Q: The target is a DICT domain-containing protein from Actinomycetota, possibly just one domain of it: MRQASKSLLLEVSRHLERQAMSSTSSAVVLATFQNPRHLTPATVDRYSSLAAQAAFVGALGADMPAEPATGVRGATLEQGDPVLGEWDVAVIGPHFAGALVSRDLGDDGPDHDRRFSYVLTHDRTLAVQVACALMARV

The starting binder is a nanobody: EVQLVESGGGQVETGGSLRLSCQASGSISSFYAVAWFRQRPGKEREFVATIRIGLGEETYGSSVKGRFTISRDNAKSTVYLQMNSLKPEDTAVYYCYAEKGAERSWGQGTQVTVSS

Co-folded model of the target and the binder:
Amino acid sequence: MRQASKSLLLEVSRHLERQAMSSTSSAVVLATFQNPRHLTPATVDRYSSLAAQAAFVGALGADMPAEPATGVRGATLEQGDPVLGEWDVAVIGPHFAGALVSRDLGDDGPDHDRRFSYVLTHDRTLAVQVACALMARV
Amino acid sequence: EVQLVESGGGQVETGGSLRLSCQASGSISSFYAVAWFRQRPGKEREFVATIRIGLGEETYGSSVKGRFTISRDNAKSTVYLQMNSLKPEDTAVYYCYAEKGAERSWGQGTQVTVSS
């Protein structure tokens, strides 16, 4: 299990999201958010743009609104769900597949320097497994 | 339909160890995740540990991290929870939980009692 800073995982997650912005617009994007405060106006704008291009965008987390950004399907994770508190991103398209699964290590450092354990995969079978698990919660 | 059967529960003294087993009715190699939850009398069910079978990722609840270890044996279609340095507050019914595609399955539970 590898560790990385929040700032690096932000770049990794944005890399995965950019794969969904292809001209074919057939991608499925599913993400979990550790905390509702991470739905900043910038993130809301980014996810609205994803929803305009992708076939489906789902956002999951504690206390998640039904439509957290225009075109995005929101889903609230129940207390006790093992996915609750994770920061996951799964992107499945016809020519690419990838998933980031990560979790805060609980350190007290500055937000951008907080460390996460993570797994990143481009194996389509594994990425689809992540996507299916997240979709089942939508 | 996935069926899960837990075993290995029982009574143990504080500081002791137990190993729980969760055997699935079929191969676990295609499962997304297998997890353990527990429920103390009068309390809500709480997360204990999970293993993502394909990814190999293991996650632990804060109250058990460093004392409990989740593992699997794909050939036996079994997931284990090794519980060390047990405390009276670990007393609970422990449930196995699995995800395969969209299917979510629970075992019947096994009682663990940690005596002073």

How does it sit?

A: The structures and outcomes here are all model predictions, untested by experiment. Numbering runs sequentially along each chain, with no antibody scheme.

The binder's Y32, in CDR1, rests against target helix residues Q129, V130 and A133. In CDR2, R52 forms a salt bridge with target E86, while L55, E57 and T59 lie along the target's strands. Framework residues F37 and F47 join CDR3's Y97 around target loop residue P82. Also in CDR3, E99 pairs with target R137, and R104 lies against that same arginine despite their like charges.

Q: What does E to P at binder position 58 do?

A: It comes out behind in the prediction. Neither side chain at this CDR2 position holds a contact, and binder F47 gains one with target R103, so the contacts don't explain the setback. The starting design remains the parent, the design each replacement is made on and compared with.

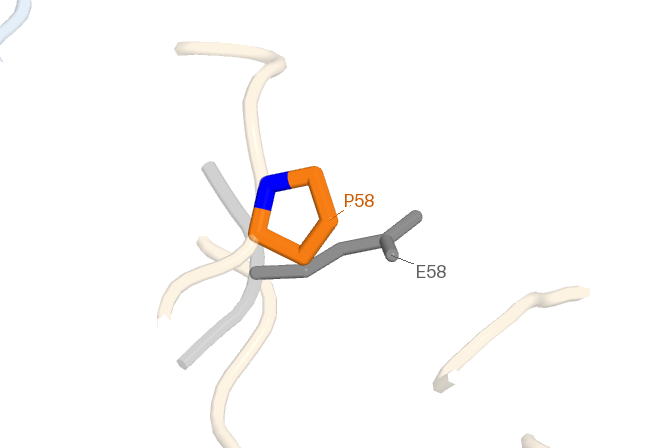
E to P at position 58, with the old side chain gray and the new one orange; target residues, blue in these close-ups, are too distant to appear. Each close-up shows one of several predicted models, with close polar atoms joined by dashes; the discussion ignores those that don't recur across predictions.

Q: And G to K at position 54?

A: The calculation disfavors it. In CDR2, glycine only grazes target L126 and Q129. Lysine leans on L126, but neighboring binder L55 loses target T121, suggesting that the added bulk unsettles the loop.

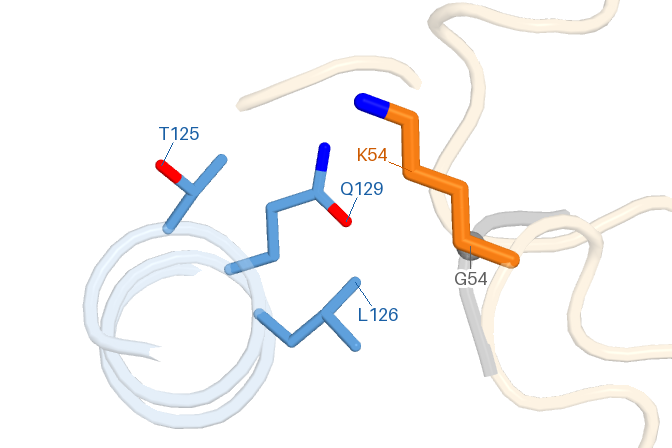
G to K at position 54, with target T125, L126 and Q129.

Q: What about R to L at position 104?

A: It comes out far behind, with no reliable binding arrangement predicted. Removing a like charge beside target R137 might seem helpful, but arginine's length or polar tip apparently offers something leucine cannot.

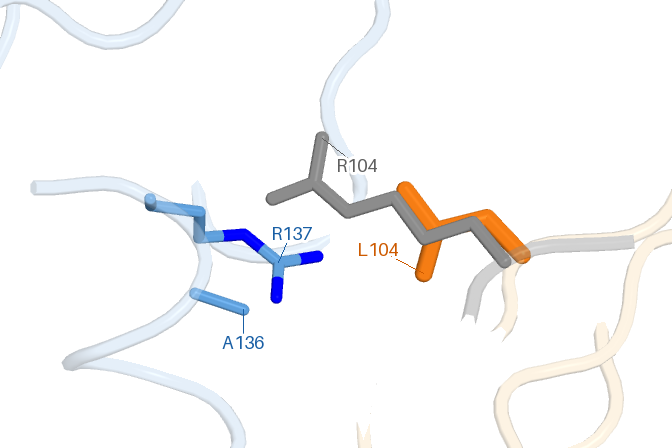
R to L at position 104, with target A136 and R137.

Q: How does L to A at position 55 fare?

A: This replacement is strongly disfavored, and the binder can no longer be placed with confidence. Leucine spans target V119, T121 and L126, a largely nonpolar patch between strand and helix that alanine is probably too short to cover.

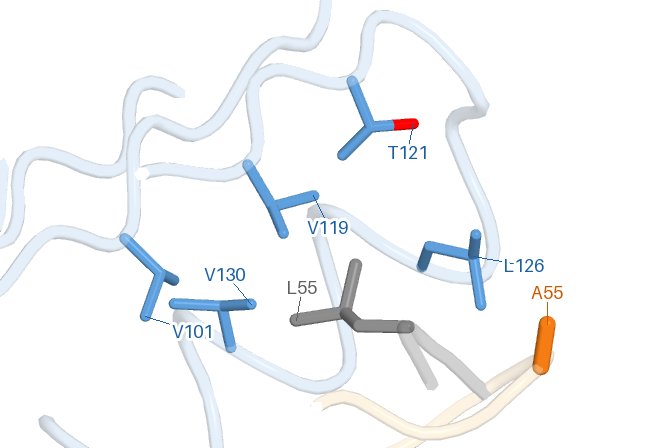
L to A at position 55, overlaid on the parent's pose, with target V101, V119, T121, L126 and V130.

Q: And E to Y at position 57?

A: Tyrosine comes out ahead and joins the parent. Glutamate touches only target V119. Tyrosine also lies against M1, V101, S117 and Y118, and hydrogen-bonds to S117 and the backbones of R103 and S117, though binder R52 loses V101. A ring with a polar tip plausibly suits these strands, but that may not be the whole explanation.

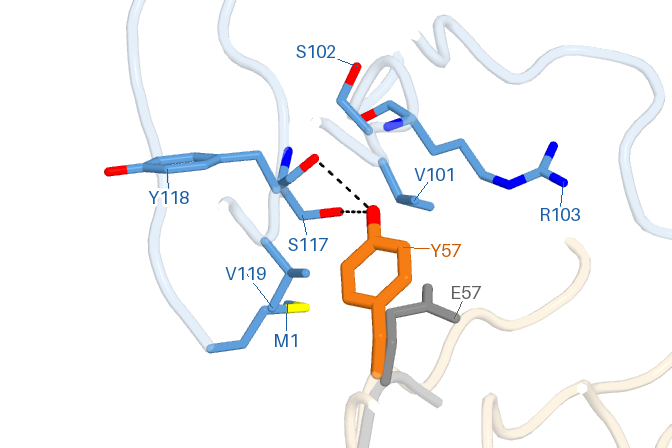
E to Y at position 57, with target M1, V101, S102, R103, S117, Y118 and V119.

Q: What does E to P at position 58 do in this parent?

A: It comes out about level and is not kept. Glutamate's faint touch on target M1 disappears. Binder K65 gains a hydrogen bond to the backbone of target L105, while binder F37 and Y97 lose target G80 and P82, respectively. These shifts may cancel.

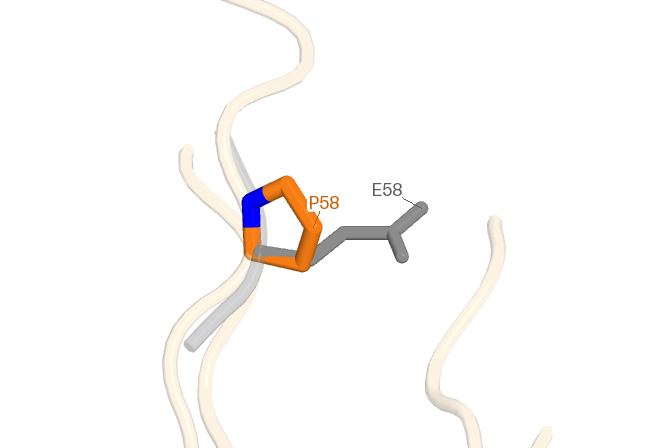
E to P at position 58, with no target residue near enough to draw.

Q: What about R to W at position 104?

A: The prediction puts it behind the parent. Arginine lies against target R137, whereas tryptophan only brushes it, and binder L55 loses target T121. A large ring seems a poor substitute for a flexible, charged chain.

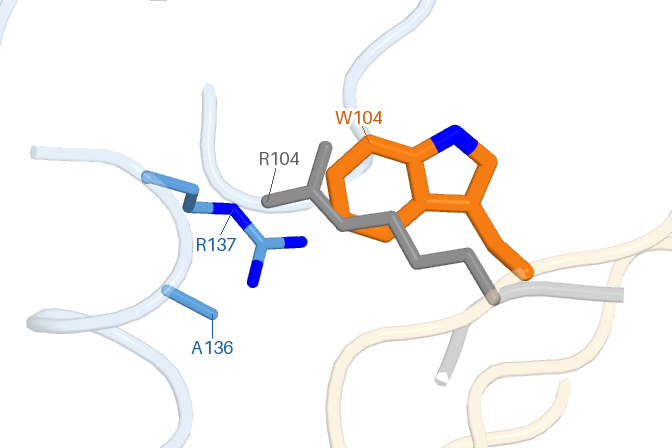
R to W at position 104, with target A136 and R137.

Q: And Y to D at position 57?

A: The calculation shows little difference, so tyrosine stays. Aspartate retains only target M1 and V119, without tyrosine's hydrogen bonds, and binder F37, L55 and Y97 each lose some contact. The contacts don't explain the tie, which cautions against treating tyrosine's network as essential.

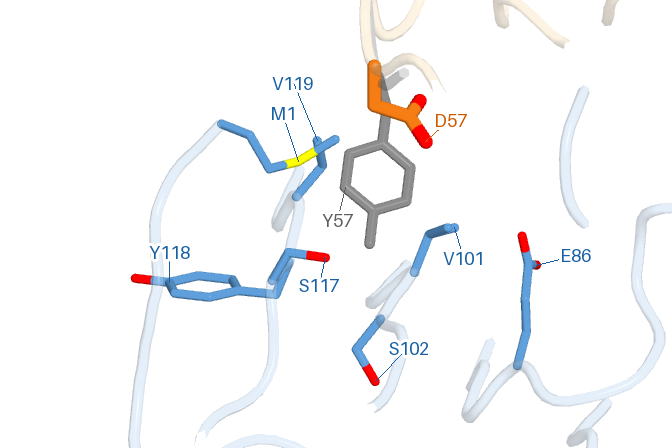
Y to D at position 57, with target M1, E86, V101, S102, S117, Y118 and V119.

Q: How does L to S at position 55 fare?

A: Serine falls far behind in the prediction. Leucine in this parent covers target V101, V119, T121 and L126, while serine just skims L126. As with alanine, a small side chain probably leaves the patch exposed.

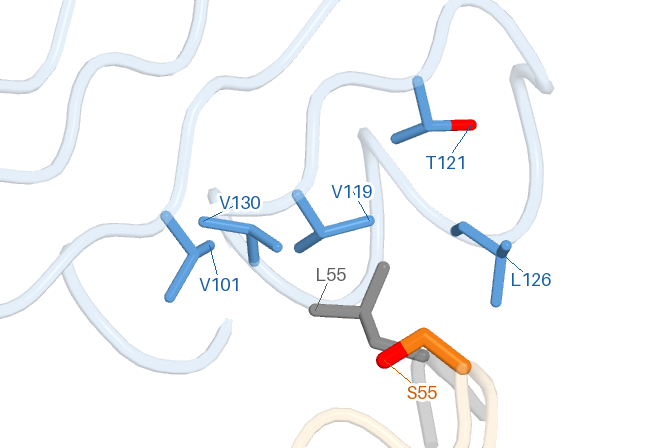
L to S at position 55, with target V101, V119, T121, L126 and V130.

Q: And L to I at that position?

A: Isoleucine is disfavored. It keeps target V101 and L126 but misses V119 and T121. It matches leucine in size and is similarly greasy, but branches nearer the backbone, so shape appears to matter too.

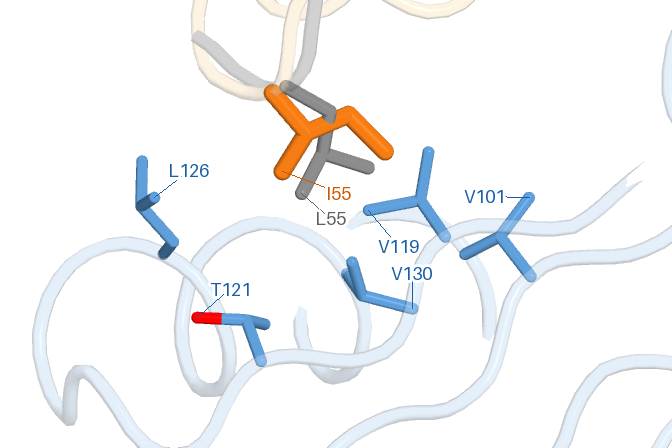
L to I at position 55, with target V101, V119, T121, L126 and V130.

Q: What about Y to R at position 57 together with R to F at position 104?

A: The pair comes out far behind. Binder R57 keeps target S117 and V119 but lacks tyrosine's backbone hydrogen bonds. Binder F104 meets target A136 instead of R137, and binder L55 and Y97 lose target T121 and P82, respectively. Neither replacement can be blamed alone.

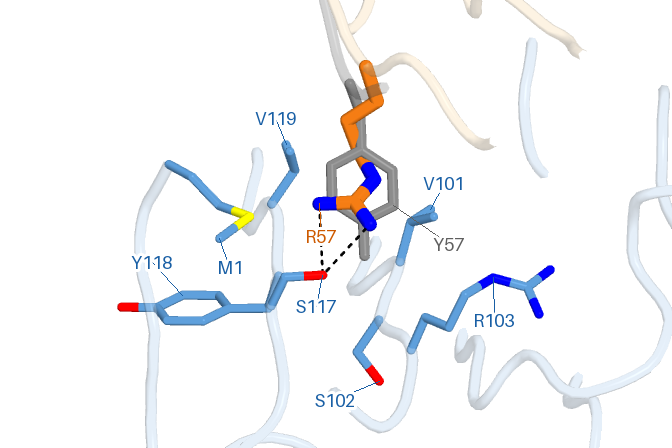
Y to R at position 57, with target M1, V101, S102, R103, S117, Y118 and V119.

Q: And F to M at position 31?

A: The prediction is essentially unchanged, and the parent stands. Neither side chain at this CDR1 position makes lasting contact with the target, which probably explains the indifference.

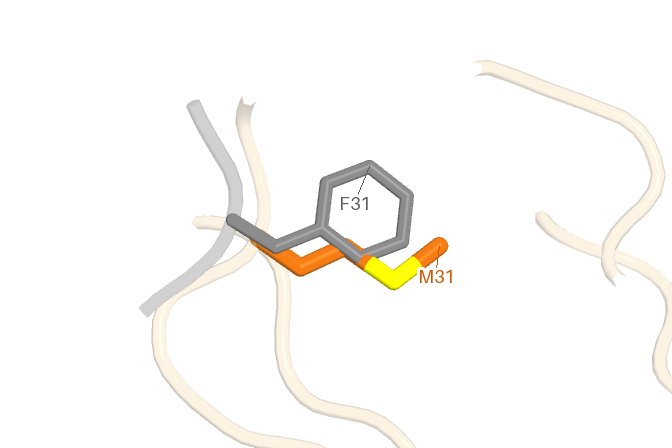
F to M at position 31, with no target residue within drawing range.

Q: What does E to W at position 99 do?

A: The calculation strongly disfavors it. Tryptophan touches target P82, V83, A133 and R137 and removes a like charge near target D81, but gives up glutamate's salt bridge with R137. That pairing seems worth more than the added surface.

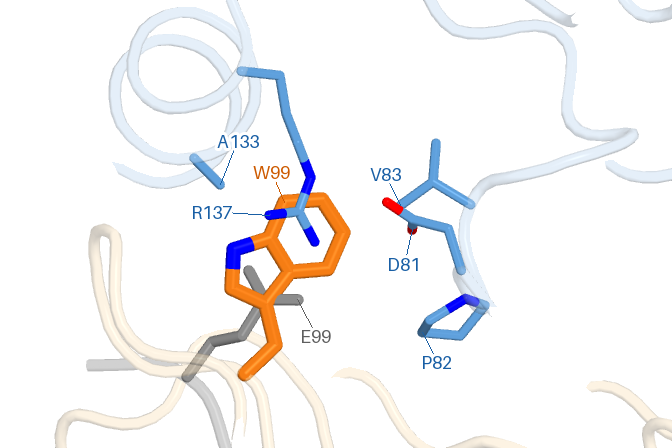
E to W at position 99, with target D81, P82, V83, A133 and R137.

Q: And Y to L at position 97?

A: Leucine is favored and is carried forward. Tyrosine rests on target P82, whereas leucine has no consistent contact. Binder T50 now meets P82, and the backbone of binder S30 hydrogen-bonds to target Q129. Binder Y32 loses Q129, F37 loses target G80, and E99 no longer sits close to target D81. The smaller side chain may let the interface resettle.

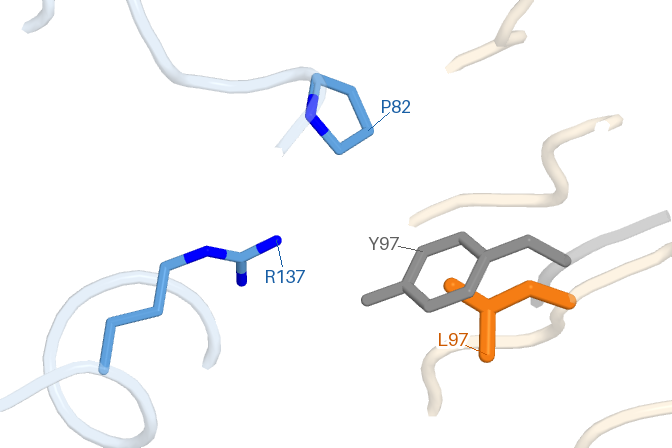
Y to L at position 97, with target P82 and R137.

Q: What about R to Y at position 52 with E to P at position 58?

A: Together they come out ahead, and both enter the parent. Binder Y52 trades arginine's salt bridge with target E86 for a hydrogen bond and lies against E86 and V101, while P58 stays out of contact. Binder Y32 regains target Q129, F37 regains G80 and A35 meets P82, as the new S30 and T50 contacts vanish. Tyrosine's fit is a plausible cause, but this round cannot separate the two replacements.

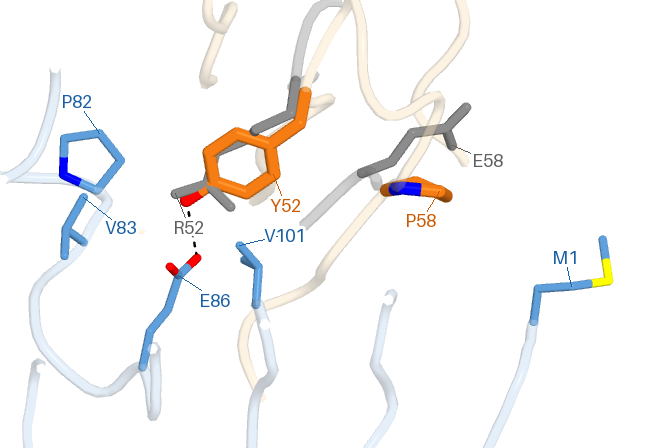
R to Y at position 52 and E to P at position 58, with target M1, P82, V83, E86 and V101.

Q: And Y to V at position 52 with R to L at position 104?

A: This pair is heavily disfavored, and no dependable placement emerges. Valine cannot make tyrosine's hydrogen bond to target E86, and leucine cannot form the salt bridge that binder R104 makes with target D81 in this parent. L104 alone was already far behind, so valine's share is unclear.

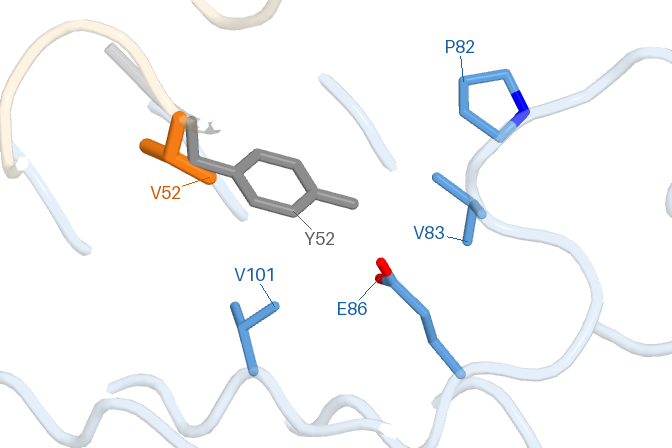
Y to V at position 52, overlaid on the parent's pose, with target P82, V83, E86 and V101.

Q: Which design is best overall?

A: The one carrying Y52, Y57, P58 and L97. It comes out far ahead of the start, with a confidently predicted interface: EVQLVESGGGQVETGGSLRLSCQASGSISSFYAVAWFRQRPGKEREFVATIYIGLGYPTYGSSVKGRFTISRDNAKSTVYLQMNSLKPEDTAVYYCLAEKGAERSWGQGTQVTVSS

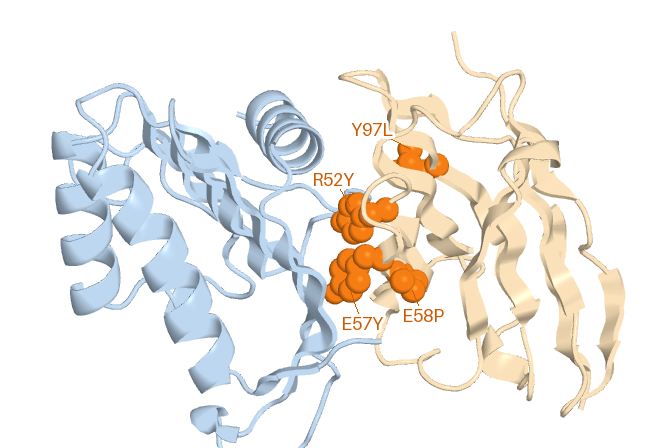
The final complex, with the target pale blue, the binder pale orange and the side chains that differ from the start as orange spheres.

Q: What does this target want from a binder?

A: The predictions favor leucine at binder position 55, against target V101, V119 and L126. They also favor charged CDR3 residues, with E99 pairing with target R137 and R104 with target D81.

Along the strands, tyrosine is preferred to glutamate at binder position 57, though aspartate does about as well. Tyrosine at 52, accompanied by P58, suits target E86 and V101. Binder Y32 covers the helix, while A35, F37, F47 and L97 surround target P82 in the final design, with leucine preferred to tyrosine at 97.

The calculation argues against small or beta-branched residues at binder position 55, lysine at 54, and hydrophobic replacements at 99 or 104, even when they add contacts or remove a like charge.